The target was a DUF2949 domain-containing protein from Cyanobacteriota, and its site was a surface of helices and adjoining loops.

Target sequence: MTANRYQQLIDFLTQEVGISTESINIALKSCQQQQGPLPMILWQYGLITLEQLNEVFHWIETSFGPDETYNITINCEK

Starting antibody Fv: VH: QVQLVQSGAEVKKPGASVKVSCKASGYTITDYGLGWFRQAPGQGLEWIGDIIVLYGNTNYNEIFKGKATMTADTSTNTAYMELSSLRSEDTAVYYCSRSLRPPILDYWGQGTLVTVSS VL: DIQMTQRPDSLSASVGDRVTMSCKSSQSVPTNNDGKYLLTWYQQKPGQPPKLLIYWASTRYSGVPDRFSGSGSGTDFTFTISSLQPEDIATYYCQNGFGPTLTFGQGTKVEIK

Predicted structure:
């Protein structure tokens, strides 16, 4: 996964889903410690709903293709 | 009428395994997260882990990694938690609970007593 | 790990009394996008599963009587029963869902004098 695709995911989370930069930064710490994919951590921390989680995965799938959902959600490096 | 119905009480010997079921009715288990908890006699609540059934994603409390395994069967609308290598300290009531998002656990199963004794 | 410490461990009060208990988190409890703290209160009677009472620190769950309320911010949260009823005999737990581990306080047991 390229840094460009990961930045597009962060932009989607802030701009379209409406998640605060503070909330994303909280989840990024845990993601960088390999505690799971960023969208899953956001849900686990109560920062998004399951409906919002579905929106994120749908966006990833439609933006990068179905095989990329797995790769993007696991890879938490920048 | 959301309801979570768990399997019945179990008595096990040390070293055995137990699999607790949690059958959901009134909703589809792929629409919500599902958590597992335990409560030893006279003690407080302890989180074991949770599963997002739609994605198959599991998150375990560190002390239960390698000991607990959470799964689900969407065709029967039933979640499962298996606990291996049982010890007497694992004697507890085990609960499943529905989660829209943590920490909101709005429906709980009735509990399953697991007794581990030699 | 985040620790949730409840005070007192137990209390005894008369029917009609105002009952208050605290829950302290070892770290700041985060807020959702609406600024509400992600902290939950449950009631558990002997032999029963926990029952959700308050979520987002102060929001009463559907069907929960008005005598139950929650407040607080940051690390310090309070649960109040404005007029204790006989059916309120239970153990009350606070819960924090923030961080890698879901944690409960040790509980506050409420009894009638």
């Amino acid at each position: 996964m390229t840094a460009n695709r990961y930045q597009q995911l962060i932009d989607f989370l802030t701009q379209e889903v409406g998640i605060s930069t503070e909330s994303i930064n909280i989840a990024l710490k845990s993601c960088q410690q390999q505690q799971g994919p960023l969208p899953m951590i956001l849900w686990q921390y109560g920062l998004i709903t399951l409906e919002q989680l579905n929106e994120v995965f749908h966006w990833i799938e439609t933006s990068f293709g179905p095989d990329e959902t797995y790769n993007i959600t696991i890879n938490c490096e920048k | 009428q959301v309801q979570l119905v768990q399997s019945g009480a179990e008595v096990k010997k040390p070293g055995a395994s137990v699999k607790v079921s949690c059958k959901a009715s009134g909703y589809t288990i792929t629409d919500y997260g599902l958590g597992w908890f335990r409560q030893a006699p006279g003690q407080g609540l302890e989180w074991i882990g949770d599963i997002i059934v739609l994605y198959g994603n599991t998150n375990y409390n560190e002390i239960f990694k390698g000991k607990a395994t959470m799964t689900a069967d969407t065709s029967t609308n039933t979640a499962y938690m298996e606990l291996s290598s049982l010890r007497s300290e694992d004697t507890a009531v085990y609960y499943c609970s529905r989660s829209l998002r943590p920490p909101i656990l709005d429906y709980w199963g009735q509990g399953t007593l697991v007794t581990v004794s030699s | 790990d985040i620790q949730m410490t409840q005070r007192p461990d137990s209390l005894s009060a008369s029917v009609g009394d105002r009952v208050t208990m605290s829950c302290k988190s070892s770290q700041s409890v985060p807020t959702n996008n609406d600024g509400k703290y992600l902290l939950t209160w449950y009631q558990q009677k002997p032999g029963q599963p926990p029952k959700l009472l308050i979520y987002w620190a102060s929001t009463r769950y559907s069907g929960v009587p008005d005598r139950f309320s929650g407040s607080g911010s940051g690390t310090d949260f309070t649960f109040t029963i404005s007029s204790l009823q006989p059916e309120d005999i239970a153990t009350y737990y606070c819960q924090n869902g923030f961080g890698p581990t879901l944690t409960f306080g040790q509980g506050t047991k409420v009894e009638i004098k």

Binder residues are marked HC (heavy chain) or LC (light chain) and numbered sequentially along each chain; unmarked residues belong to the target. All structures and binding effects, however plausible, were computed rather than measured.

Round 1 combined HC S99K and HC P102S in CDR-H3, where both original residues contacted W43 and the proline also met Q44. Upon mutation, the complex was predicted to form less readily. No reliable pose emerged to explain why.

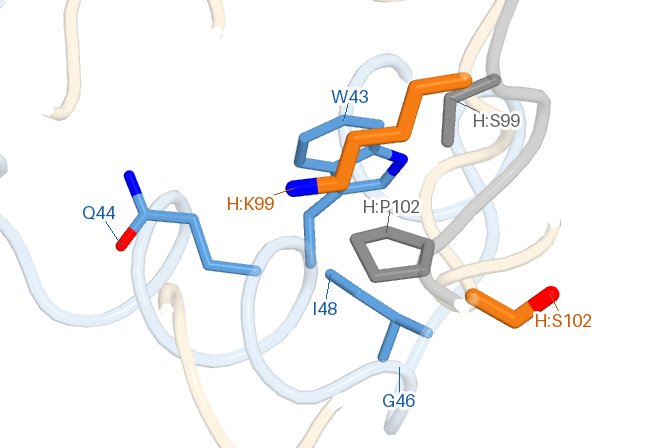
HC S99K and HC P102S overlaid on the earlier pose near W43 and Q44, with old side chains gray, new ones orange and target residues blue. Throughout, dashed lines are the polar contacts of just the one model drawn; the text goes by what most predictions agree on, which may be fewer bonds.

Round 2 paired HC Y32D (CDR-H1) with LC G99R (CDR-L3), at positions grazing L50 and Y45, respectively. Modelled association was disfavored relative to the parent sequence. The variant could not be placed confidently, leaving the role of either charge unresolved.

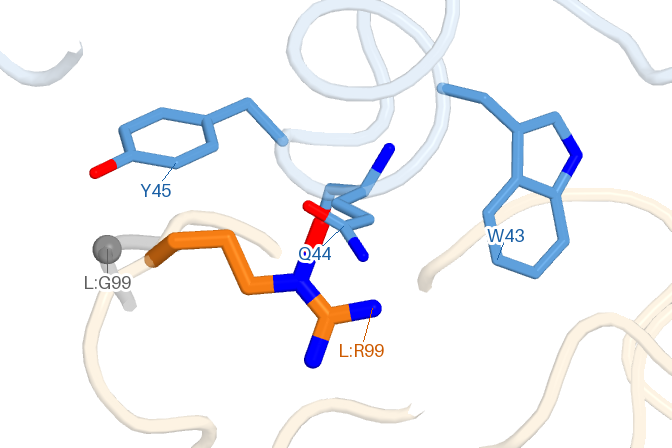
LC G99R near W43, Q44 and Y45.

In round 3, HC Y32M accompanied HC Y55N in CDR-H2. HC Y55 had packed against M40, L53 and F57 and hydrogen-bonded to N54. Given these mutations, the binder was expected to bind worse. Its pose was uncertain, but asparagine was plausibly too small to cover that hydrophobic patch.

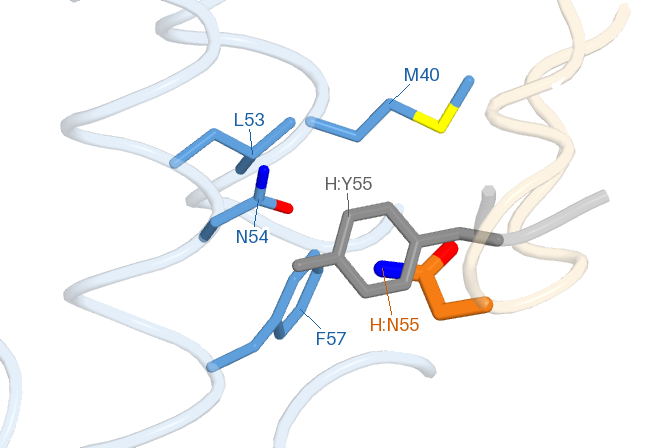
HC Y55N beside M40, L53, N54 and F57.

Round 4 introduced HC L100E, where the backbone hydrogen-bonded to W43, and LC G97L, where glycine skimmed Q44 and Y45. The prediction was a far better binder, which became the parent sequence. HC E100 kept the W43 bond, packed against T49 and formed a main-chain bond with L50. LC L97 packed on Y45, while LC N33 and LC G99 gained hydrogen bonds. Covering Y45 and anchoring the backbone may both have contributed.

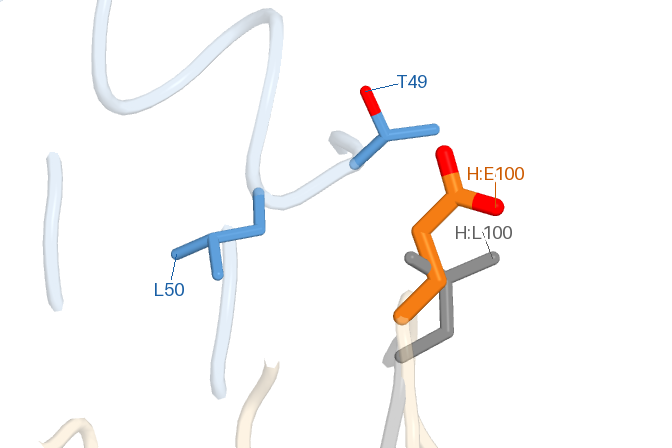
HC L100E with T49 and L50.

Round 5 tested HC R101G and LC P100N. The arginine had rested on G46, I48 and T49, and the proline on Y45. Introducing the pair decreased predicted affinity. LC N100 contacted Q44 and Y45, but HC G101 only brushed W43, suggesting a cost from lost packing or added loop flexibility.

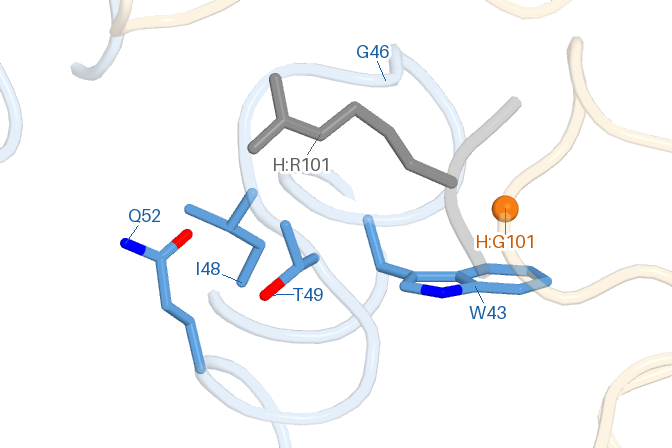
HC R101G among W43, G46, I48 and T49.

Round 6 joined HC T30A, at a marginal L50 contact, with LC L97N, at the Y45 contact. With these changes, the modelled complex formed far less readily. HC A30 made no stable contact, LC N97 hardly reached Y45, and the pose shifted, separating HC Y55 from M40, L53 and N54. The leucine may have helped hold the binder's orientation.

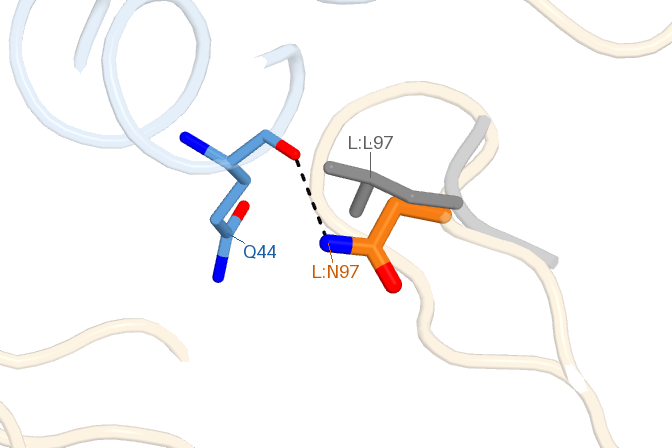
LC L97N near Q44, with the old binder overlaid on the new pose.

Round 7 combined HC Y55M, on the hydrophobic patch, with LC N33F in CDR-L1. The asparagine had contacted I19 and hydrogen-bonded to S23 and the L47 backbone. Computed association was strongly disfavored. No dependable pose was found, although neither new side chain could have reproduced its predecessor's hydrogen bonding.

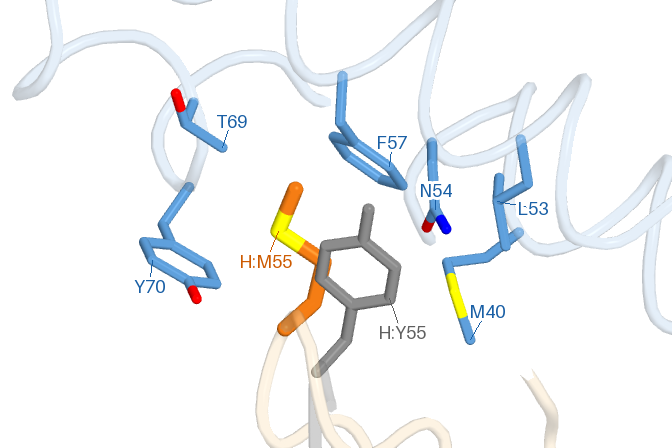
HC Y55M with M40, L53, N54 and F57.

Round 8 made the single mutation HC N57D, where asparagine touched M40 and hydrogen-bonded to Q44. The variant was expected to bind about as well and was not retained. Aspartate kept only the M40 contact, suggesting that the Q44 bond was dispensable.

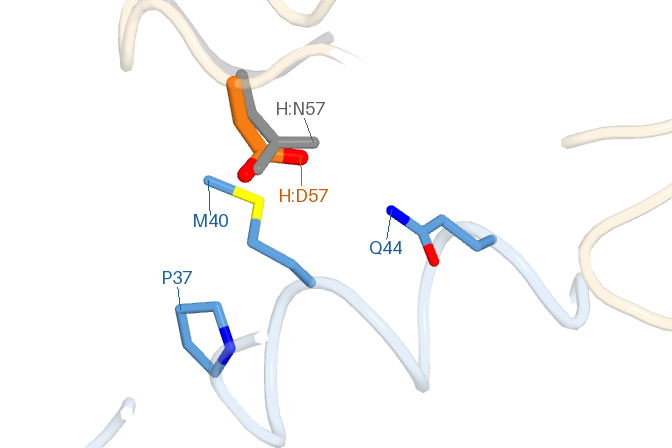
HC N57D near M40 and Q44.

In round 9, HC P102R replaced a proline that now packed only on W43. The result was a better predicted binder, adopted as the parent sequence. Arginine contacted W43 and Q44 and hydrogen-bonded to the Q44 backbone. Its length probably let it pack while donating to a carbonyl, which proline cannot do.

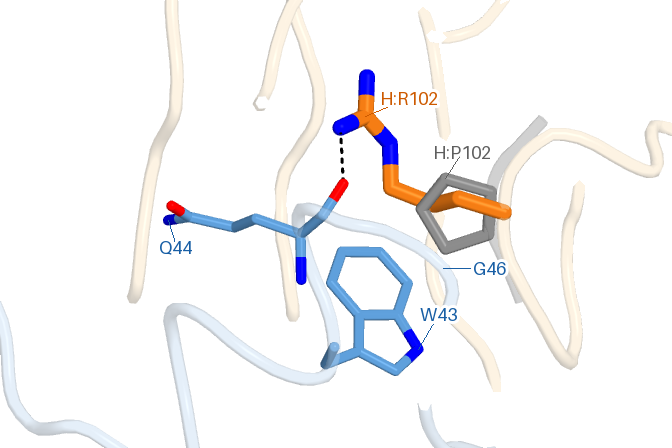
HC P102R beside W43, Q44 and G46.

Round 10 tested HC I52Y and LC N32F. The isoleucine had packed on M40 and W43, while the asparagine grazed S23, G46 and L47. Introducing both sharply decreased predicted affinity. HC Y52 instead engaged L50, L53 and N54, LC F32 met L47, and LC N33 lost its L47 bond. The rings may have been too bulky to preserve the fit.

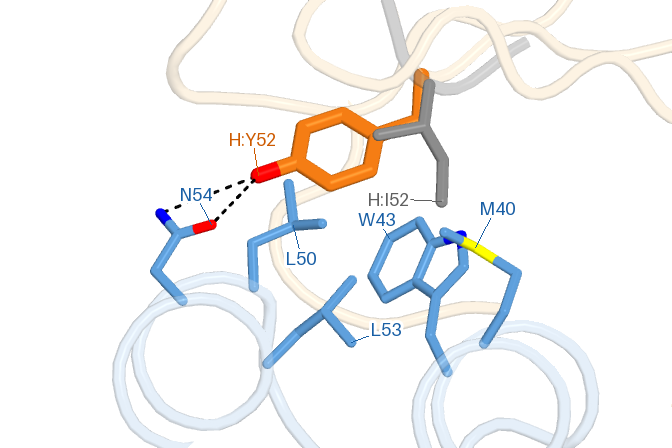
HC I52Y among M40, W43, L50, L53 and N54.

Round 11 paired HC Y55R, on the hydrophobic patch, with HC E100Q, where glutamate lay near the like-charged E51. Upon mutation, the complex was predicted to form about as readily, and the parent sequence stayed. HC R55 kept F57 and formed a salt bridge with E61 but lost M40, L53 and N54. HC Q100 added hydrogen bonds to the L50 and E51 backbone. Relief of repulsion may have offset lost packing.

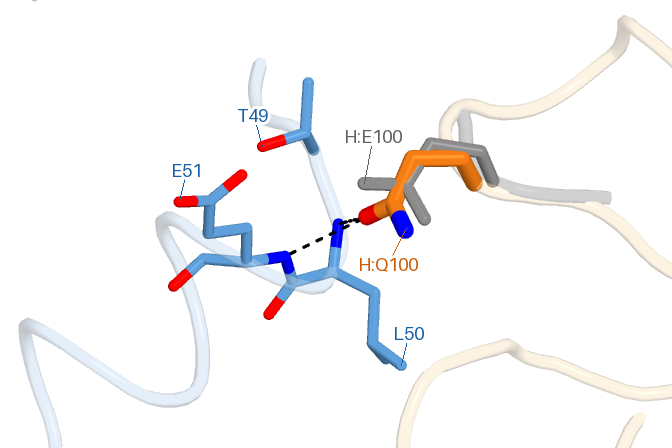
HC E100Q with T49, L50 and E51.

Round 12 repeated HC Y55R, now with LC N33M at the position bonded to S23 and L47. For this binder, modelled association was disfavored. The E61 salt bridge recurred, but methionine retained only the I19 contact. The bridge apparently could not repay the combined losses.

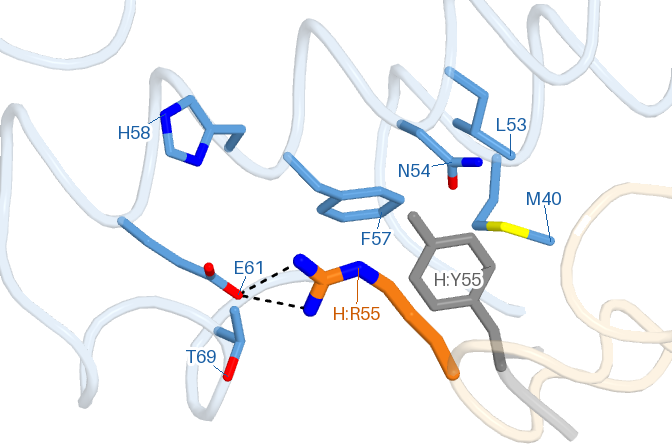
HC Y55R near M40, L53, F57 and E61.

Round 13 combined HC Y32M, at the edge of L50, with the reversion LC L97G, opposite Y45. So altered, the binder was expected to bind worse. Methionine remained peripheral, whereas glycine gave up the Y45 packing, the likelier cause.

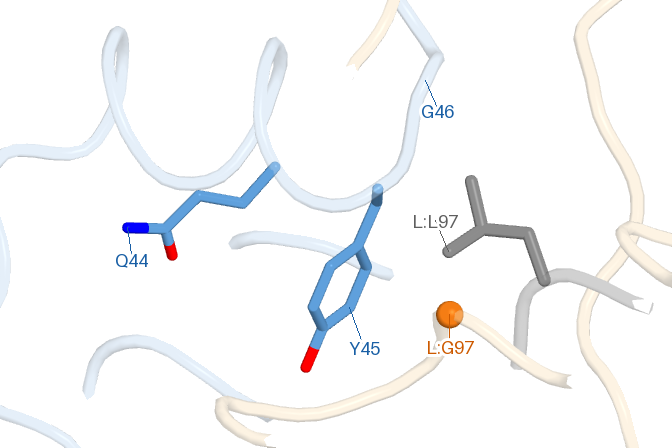
LC L97G beside Q44, Y45 and G46.

Round 14 brought HC Y32H, beside L50, together with HC R101M, where arginine contacted G46 and T49. The variant was predicted to be on par with the parent sequence and was set aside. Histidine still only grazed L50, while methionine lay against L47, I48 and T49, implying that a positive charge was unnecessary there.

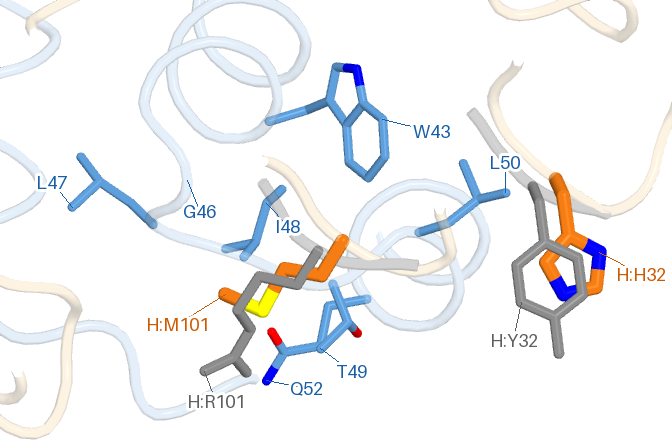
HC R101M and HC Y32H near L47, I48, T49 and L50.

Round 15 tested HC L54K, where leucine brushed N54, and HC R101Q, at the G46 and T49 contact. Introducing them increased predicted affinity, and both were carried forward. Lysine barely reached N54, while glutamine hydrogen-bonded to the G46 backbone and packed on I48 and T49. LC N33 exchanged its L47 bond for bonds to G18 and S20, as it also had in round 14. Glutamine's mix of packing and hydrogen bonding may have helped, though neither mutation was tested alone.

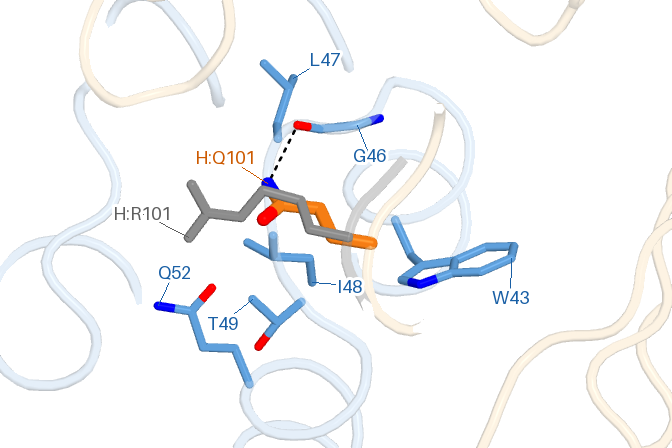
HC R101Q with G46, I48 and T49.

Round 16 paired HC G56D, at a position without stable target contact, with LC P100G, where proline rested on Y45. The modelled complex formed about as readily, and neither mutation was kept. Aspartate stayed unengaged, glycine only skimmed Q44 and Y45, and HC N57 lost its Q44 bond. The proline's packing thus appeared secondary.

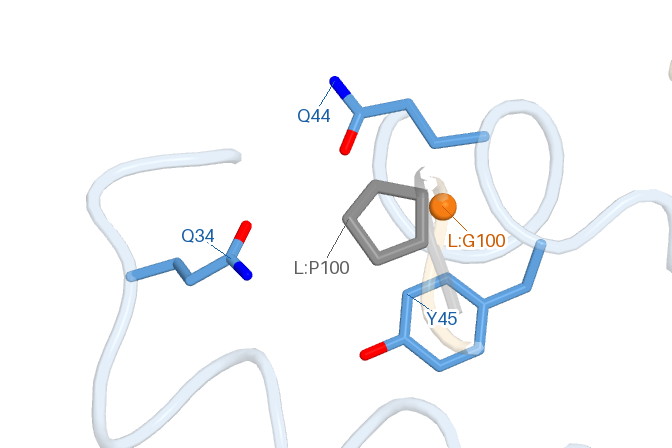
LC P100G near Q34, Q44 and Y45.

Round 17 combined HC Y55K, on the hydrophobic patch, with LC N33R, where asparagine contacted I19 and bonded to G18, S20 and S23. Computed association was strongly disfavored relative to the parent sequence. Lysine made only a salt bridge with E61, and arginine kept only the G18 backbone bond. Long cationic side chains seemed poor substitutes for the ring and compact amide.

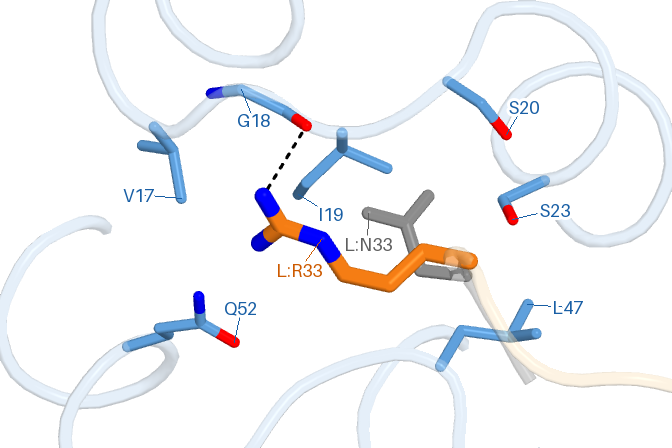
LC N33R among G18, I19, S20 and S23.

Round 18 joined HC Y55F with LC L97G, altering the residues that bonded to N54 and packed on Y45, respectively. Given both, the binder was expected to bind far worse. Phenylalanine preserved the hydrophobic contacts without the N54 bond, and glycine again lost the Y45 packing. The larger drop than in round 13 hinted that the hydroxyl mattered, although the backgrounds differed.

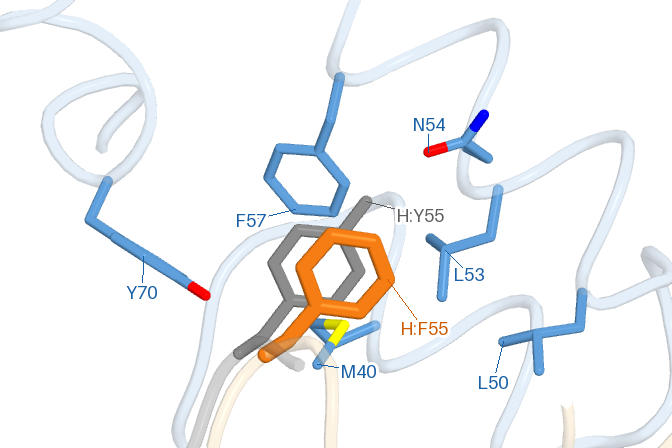
HC Y55F beside M40, L53, N54 and F57.

The best design came from round 15 and carried HC L54K, HC L100E, HC R101Q, HC P102R and LC G97L. It was predicted to bind far better than the start, with moderate confidence in its interface.

Final sequence: VH: QVQLVQSGAEVKKPGASVKVSCKASGYTITDYGLGWFRQAPGQGLEWIGDIIVKYGNTNYNEIFKGKATMTADTSTNTAYMELSSLRSEDTAVYYCSRSEQRPILDYWGQGTLVTVSS VL: DIQMTQRPDSLSASVGDRVTMSCKSSQSVPTNNDGKYLLTWYQQKPGQPPKLLIYWASTRYSGVPDRFSGSGSGTDFTFTISSLQPEDIATYYCQNLFGPTLTFGQGTKVEIK

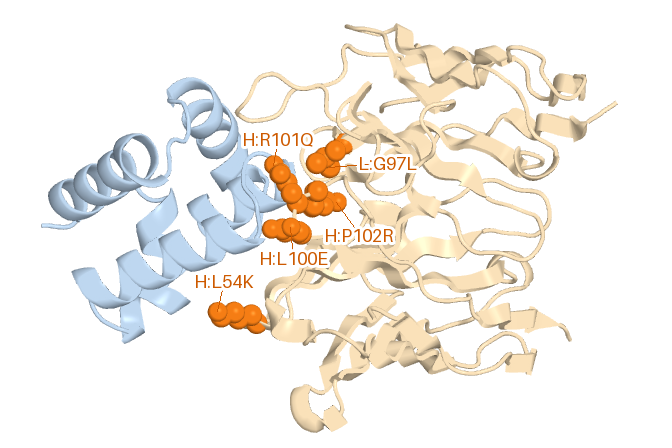
The final complex, with the target pale blue, the binder pale orange and side chains differing from the start as orange spheres.

Overall, the predictions favored a CDR-H3 that hydrogen-bonded to the target's backbone, through the main chain of HC E100 at L50, glutamine at HC 101 against G46, and arginine at HC 102 against Q44 and beside W43. Only the arginine's benefit was isolated. Around this core, they favored leucine at LC 97 on Y45, tyrosine at HC 55 spanning M40, L53, F57 and N54, an aliphatic residue at HC 52, and a small amide at LC 33 near S20 and S23. Judging from paired mutations, they disfavored glycine or asparagine at LC 97, glycine at HC 101, aromatic bulk at HC 52 and LC 32, and larger side chains at LC 33 combined with loss of HC Y55.